# Substitutions in an antibody Fv directed at ThiS

The target was the thiamine biosynthesis protein ThiS from a Gammaproteobacteria bacterium.

Target sequence: MLLKVNGDSVEIDDGSNIDELLDMLEIPKTKVAVELNGVVIPNSELLGKALKDQDILEIVRAIGGG

Starting Fv, numbered sequentially along each chain: VH: EVQLQQSGAELVRPGALVKLSCKASGFTFTLYNIHWVKQRPEQGLELIGWIVTWLGLDIYDPKFQDKASITADTSSNTAYLQLSSLTSEDTAVYYCARSEFGVMKYWGQGTTLTVSS VL: DIKMTQSPSSMSASLGESVTITCKASRDIRNLLSWYQQKPWKSPKTLIYYADRLMDGVPSRFSGSGSGQDYSLTISSLESDDTATYYCLQTSSNVRTFGSGTKLELK

Predicted complex (target, then binder):
Amino acid sequence: MLLKVNGDSVEIDDGSNIDELLDMLEIPKTKVAVELNGVVIPNSELLGKALKDQDILEIVRAIGGG
Amino acid sequence: EVQLQQSGAELVRPGALVKLSCKASGFTFTLYNIHWVKQRPEQGLELIGWIVTWLGLDIYDPKFQDKASITADTSSNTAYLQLSSLTSEDTAVYYCARSEFGVMKYWGQGTTLTVSS
Amino acid sequence: DIKMTQSPSSMSASLGESVTITCKASRDIRNLLSWYQQKPWKSPKTLIYYADRLMDGVPSRFSGSGSGQDYSLTISSLESDDTATYYCLQTSSNVRTFGSGTKLELK
């Protein structure tokens, strides 16, 4: 399936979830926040959150004490 | 054609700081991660860390957390490896590699760093 | 940390023979293993990814197999160009681990 991640196309296997996408992108999930189709997804829900073809994701660095 | 062109050989003294570069061409730099790998003479490969270029997010193997600093300049399509407090143990060839989806598919030519007393 | 045990550390073989190099992980790495070839004074070259998928342009006499903790690289019909050191790499965790390498020499 094809996704849009921060405005760019990314291909991933059908049936993948957000946690698997982050592993594939080599992004530690504890260091980022994820928005799926305009909705922020808590880190505790990433493993169970399935992706669909043409999903739009925004991934940003997590807000820290800086 | 995908290319990673690394900076030239460095000869430095112990205690110094050095910054090595890896200039990317032939691909969209912000779509891929850049890994840095160390190889001491007659030794195997060690991962130093990587950078997620579009986020500026640097990740390190714990052995290198206090030795290395990885950055990227998306305007020049260049990744950097900075090494501090150099010792003879830092004498090595340093490679950059383009990673996609956890696979290092394309490698730079390597930069030789020599730390001599 | 995931430990990678690569064997043998070195080997000699004749042209036209087949050889097998193994990597064993300390836990299941879910086929997130790649194989690299490095010739003297050259950068590594990627041969195989996801345990058994051949990189474009790599001859089909290279093949990968395995699952779970146990993985192998097989080189059939050895050619003189195959003289190199071979490394596996696991990427199933953020602490990525190379095998120690296998130096292959042809007799």

All structures and effects on binding described here were computed, not measured.

## Trial 1

With VH G56Y and VL L32Y, predicted affinity rose above that of the starting design, and the variant became the incumbent. VH Y56 kept the glycine's backbone hydrogen bond to target R61, while VL position 32 had no steady target contact before or after. The contacts did not explain the gain.

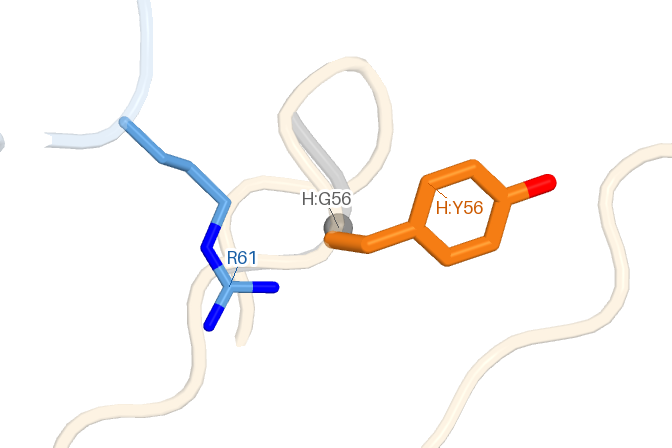
VH G56Y is shown beside target R61, with the old residue in gray, the new side chain in orange and the target in blue. Each close-up shows one of several predicted models, with close polar atoms joined by dashes; the discussion ignores those that don't recur across predictions.

## Trial 2

VH W50Y and V52D gave a far poorer predicted binder and were discarded. In CDR-H2, W50 had hydrogen-bonded to the backbone of target E26, and V52 had rested against target I27. The variant could not be placed reliably on the target. Burying a carboxylate beside isoleucine was plausibly costly, although losing the indole may also have mattered.

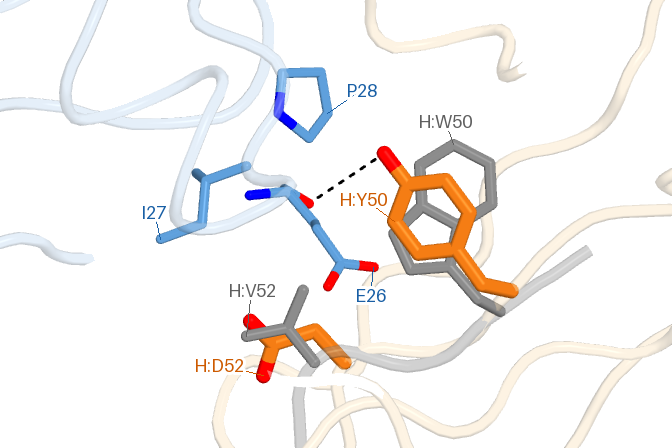
VH W50Y and V52D are shown with target E26, I27 and P28.

## Trial 3

The pair VH L31Y and L57V came out far behind in the prediction. VH L31 had packed against target D8, which the tyrosine only grazed. VH V57 kept the leucine's contact with target K31 and added P28 and R61. Elsewhere, however, VH W50 lost its hydrogen bond to the target E26 backbone, and VL N94 and R96 lost their packing on target P28 and E26, respectively. These losses probably outweighed the local additions.

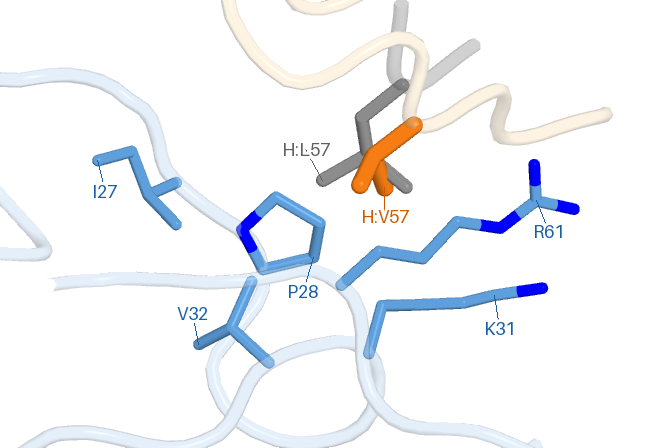
VH L57V is shown near target P28, K31 and R61.

## Trial 4

VH N33R with L57M was strongly disfavored by the calculation. VH N33 had formed hydrogen bonds to target E26 and the backbone of target L25, while VH L57 had lain against target K31. No dependable binding arrangement emerged. Arginine complements glutamate in charge but may have been too long for this site; its effect could not be separated from the methionine's.

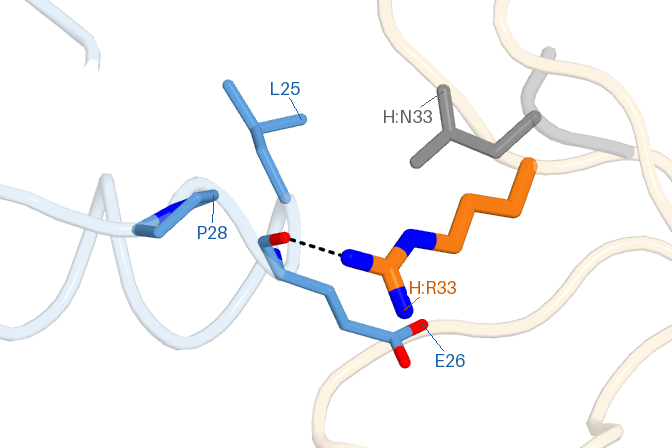
VH N33R is shown with target L25, E26 and P28.

## Trial 5

When VH L57Y and S99G were combined, predicted affinity fell sharply. The glycine removed a hydroxyl from a residue that had hydrogen-bonded to target E26, and the tyrosine put a bulky ring where leucine had met target K31. Either could have been responsible, and the modelled complex was too uncertain to say which.

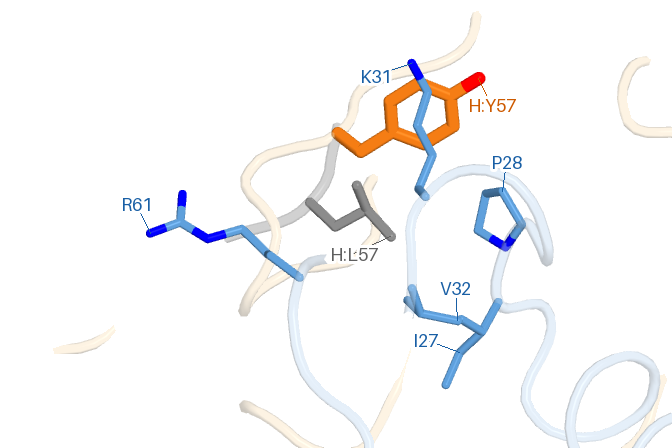
VH L57Y is shown near target P28, K31 and R61.

## Trial 6

A variant carrying VH N33V, VH L55Q and VL N94Y was a much poorer predicted binder, with no well-defined position on the target. The substitutions affected the hydrogen bonds from VH N33 to target L25 and E26, the packing of VH L55 on target I59, and that of VL N94 on target P28. A polar amide facing isoleucine was one possible liability among several.

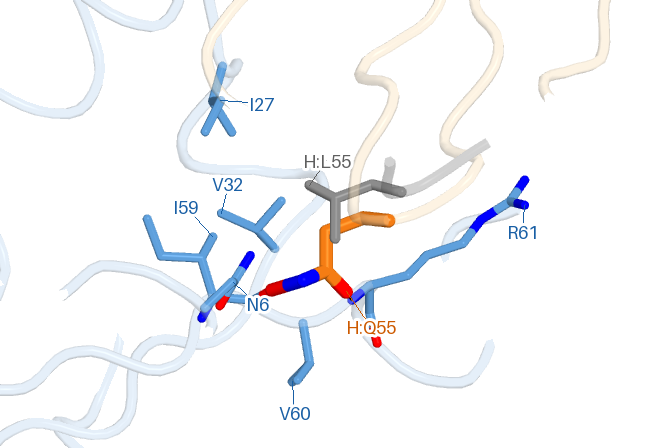
VH L55Q is shown near target N6, I27, V32 and I59.

## Trial 7

VH L55I and VL R96Q left predicted affinity about the same, so the incumbent from trial 1 stayed. Whereas VH L55 had packed on target I59, isoleucine only brushed it and its neighbors. VL Q96 replaced the salt bridge to target E26 with a hydrogen bond, and VH F101 gained contact with target L25. The salt bridge thus seemed replaceable, although gains and losses may have cancelled.

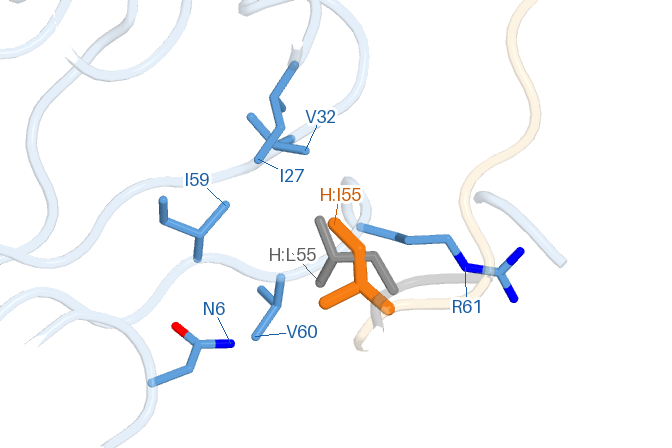
VH L55I is shown among target N6, I27, V32, I59 and R61.

## Trial 8

VH F101W and G102Q, both in CDR-H3, came out ahead in the prediction and were carried forward. VH F101 had engaged target M24 through packing and a hydrogen bond between backbones. The tryptophan lacked that bond but reached target V10, E11 and I12 as well as M24. VH Q102 gave up the glycine's backbone hydrogen bond to target E26, instead packing against that residue and bonding to the backbone of target D23. Broader coverage of this partly hydrophobic surface probably helped, though neither substitution was tested alone.

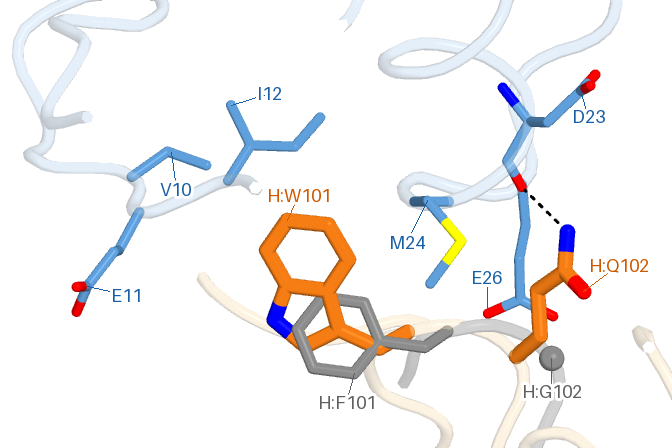
VH F101W and G102Q are shown with target V10, E11, I12, D23, M24 and E26.

## Trial 9

Combining VH L57P with VL R30K and Y32W made predicted affinity fall steeply. In the incumbent, VH L57 lay against target K31, VL R30 grazed target D23, and VL Y32 now packed on target M24. The variant yielded no trustworthy complex. Proline may have distorted CDR-H2, or the larger ring may have crowded target M24.

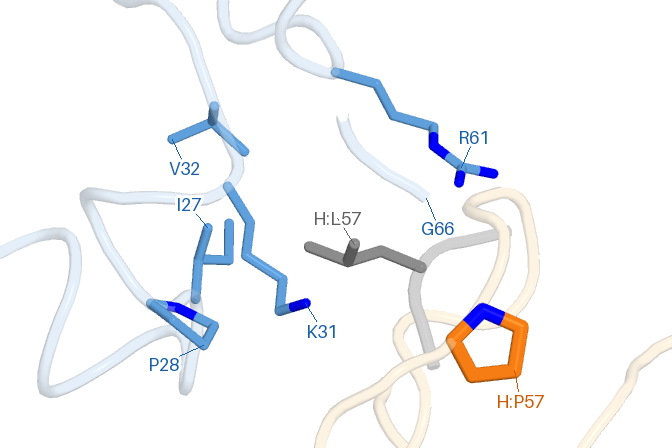
VH L57P is overlaid on the earlier design's pose near target P28, K31 and R61.

## Trial 10

VH N33A with VL R96K finished far behind the incumbent in the prediction. VH A33 packed on target E26 but lost the hydrogen bonds to it and to the target L25 backbone. VL K96 kept the salt bridge to target E26 without the arginine's packing, and VH Q102 gained a backbone hydrogen bond to the same glutamate. Altering two of its partners may have been costly in this particular design, but the contacts did not establish a cause.

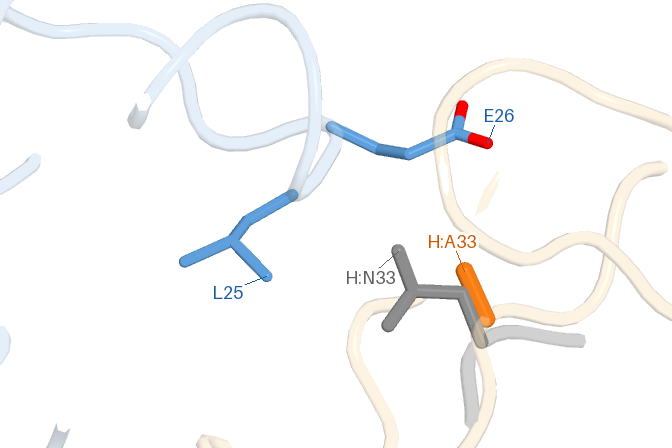
VH N33A is shown with target L25 and E26.

## Trial 11

VH L55N and S99H were heavily disfavored by the calculation, which left the binding orientation unresolved. VH L55 had packed on target I59, and VH S99 had hydrogen-bonded to target E26. Asparagine offers less nonpolar surface than leucine, and histidine needs more room than serine, so either could have spoiled the fit.

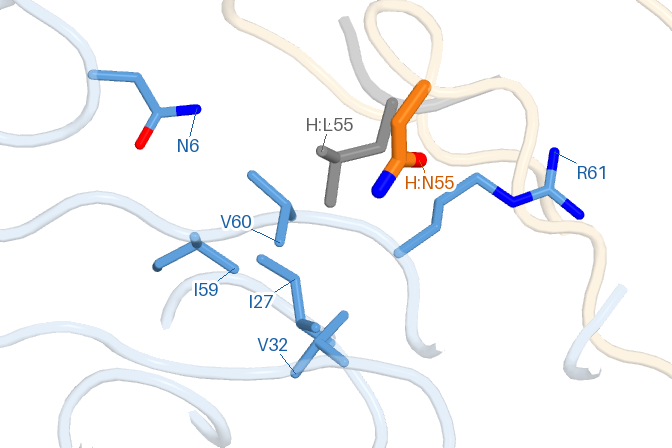
VH L55N is overlaid on the earlier design's pose near target I27, V32 and I59.

## Trial 12

VH Y56F and VL R30K came out about level with the incumbent in the prediction and were not adopted. VH F56 preserved the backbone hydrogen bond to target R61, suggesting that the tyrosine hydroxyl contributed little. VL K30 lost only the arginine's marginal contact with target D23.

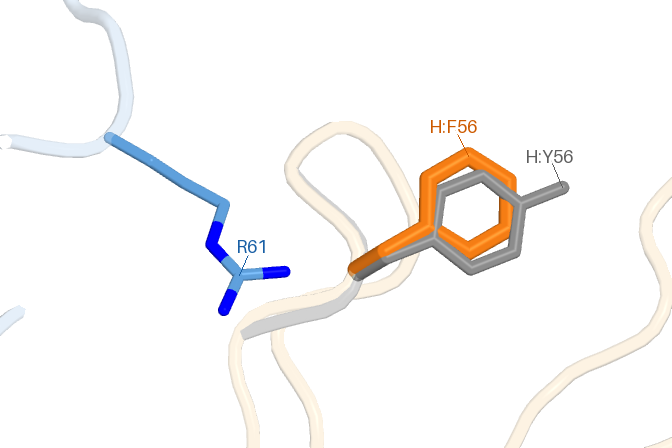
VH Y56F is shown beside target R61.

## Trial 13

VH F29S, VH N33A and VL R30K together produced a better predicted binder, which became the incumbent. VH position 29 had no steady target contact in either form. VH A33 gave up the asparagine's hydrogen bonds and only skimmed target E26, while VL K30, like the arginine, grazed target D23.

The new contacts lay elsewhere: VH T30 hydrogen-bonded to target D8, VH W54 packed on target L25, and VH W101 reached target L21. Since VH N33A had been part of a large loss in trial 10, its effect may have depended on its companions. A smaller residue at VH position 29 perhaps let CDR-H1 settle differently, but no variant isolated it.

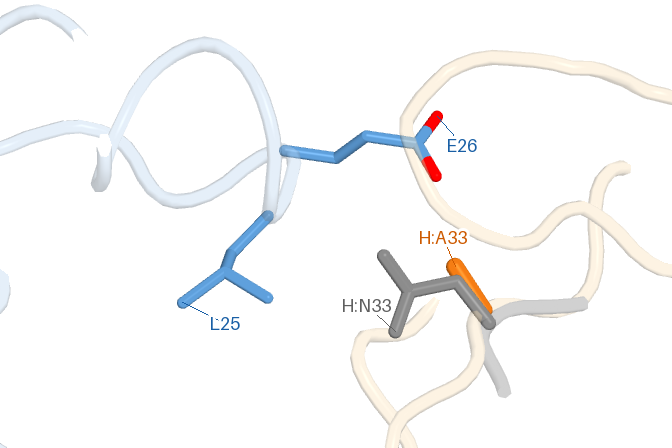
VH N33A is shown beside target L25 and E26.

## Trial 14

With VH L55D and L57E, predicted affinity fell markedly, and the Fv found no reliable placement. VH L55 had packed on target I27 and I59, and VH L57 on target K31. Although target K31 and R61 offered positive charge nearby, this patch appeared to reward nonpolar packing more than charge pairing.

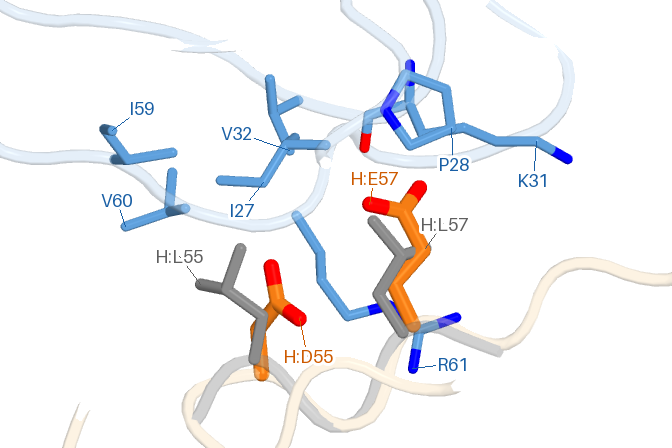
VH L55D and L57E are overlaid on the earlier design's pose near target I27, K31, I59 and R61.

## Trial 15

VL D52N and R96K were neither favored nor disfavored by the calculation, and the incumbent stood. VL position 52 made no steady target contact either way, and VL K96 retained the salt bridge to target E26. VH A33 and VL K96, the pairing of trial 10, were tolerated here, which again pointed to the surrounding sequence.

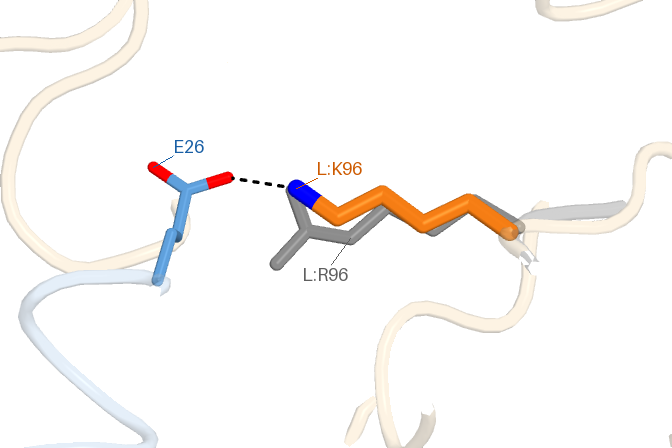
VL R96K is shown with target E26.

## Trial 16

After VL N94D and R96Y, predicted affinity was essentially unchanged, and neither substitution was kept. VL D94 packed on target P28 as the asparagine had. VL Y96 still packed on target E26 and exchanged the salt bridge for a hydrogen bond. As in trial 7, a neutral donor seemed sufficient.

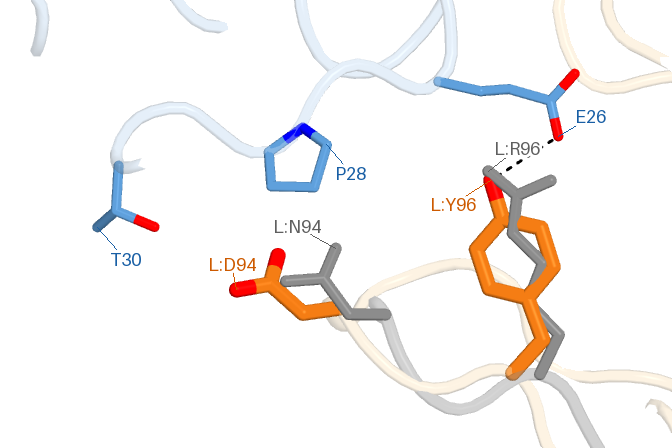
VL N94D and R96Y are shown with target E26, P28 and T30.

## The final design and what the predictions favored

The incumbent from trial 13 was the best overall, a far better predicted binder than the start, with a confidently modelled interface. It carried VH F29S, N33A, G56Y, F101W and G102Q, together with VL R30K and L32Y.

Final Fv: VH: EVQLQQSGAELVRPGALVKLSCKASGFTSTLYAIHWVKQRPEQGLELIGWIVTWLYLDIYDPKFQDKASITADTSSNTAYLQLSSLTSEDTAVYYCARSEWQVMKYWGQGTTLTVSS VL: DIKMTQSPSSMSASLGESVTITCKASRDIKNYLSWYQQKPWKSPKTLIYYADRLMDGVPSRFSGSGSGQDYSLTISSLESDDTATYYCLQTSSNVRTFGSGTKLELK

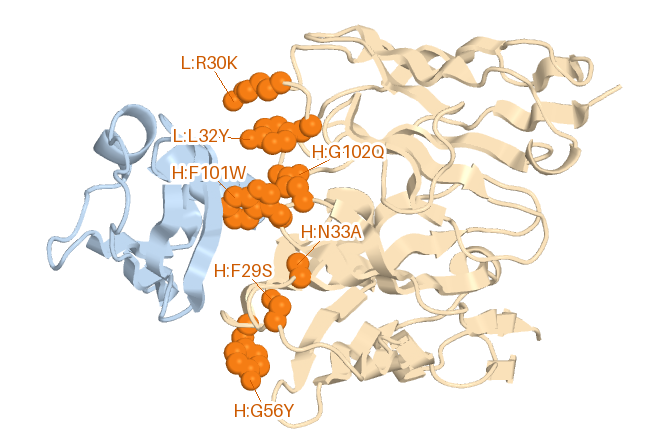
The whole final complex is shown with the target in pale blue, the Fv in pale orange and the substituted side chains as orange spheres.

The predictions favored surrounding target E26 with hydrogen-bonding partners: VH H35, W50 and S99, and VL R96. VL position 96 also accepted glutamine, tyrosine and, in one background, lysine. At VH position 33, asparagine served, and alanine was favored only alongside VH F29S and VL R30K.

Around this polar center, they favored nonpolar and aromatic packing. VH V52, W54 and L55 covered target I27, with VH L55 also reaching target I59, and VH L57 and I59 met target K31 and P28, respectively. The large ring of VH W101 spanned target V10, L21, M24 and L25, while VH Q102 and VL Y32 engaged target D23 and M24. VH T30 and L31 held target D8, and VH position 56 bonded to target R61 through its backbone with either tyrosine or phenylalanine.

The calculation disfavored every variant that put a polar or acidic residue at VH position 52 or 55, or that replaced VH W50, L57 or S99. These were the substitutions to avoid, with the caution that each was tested only in combination.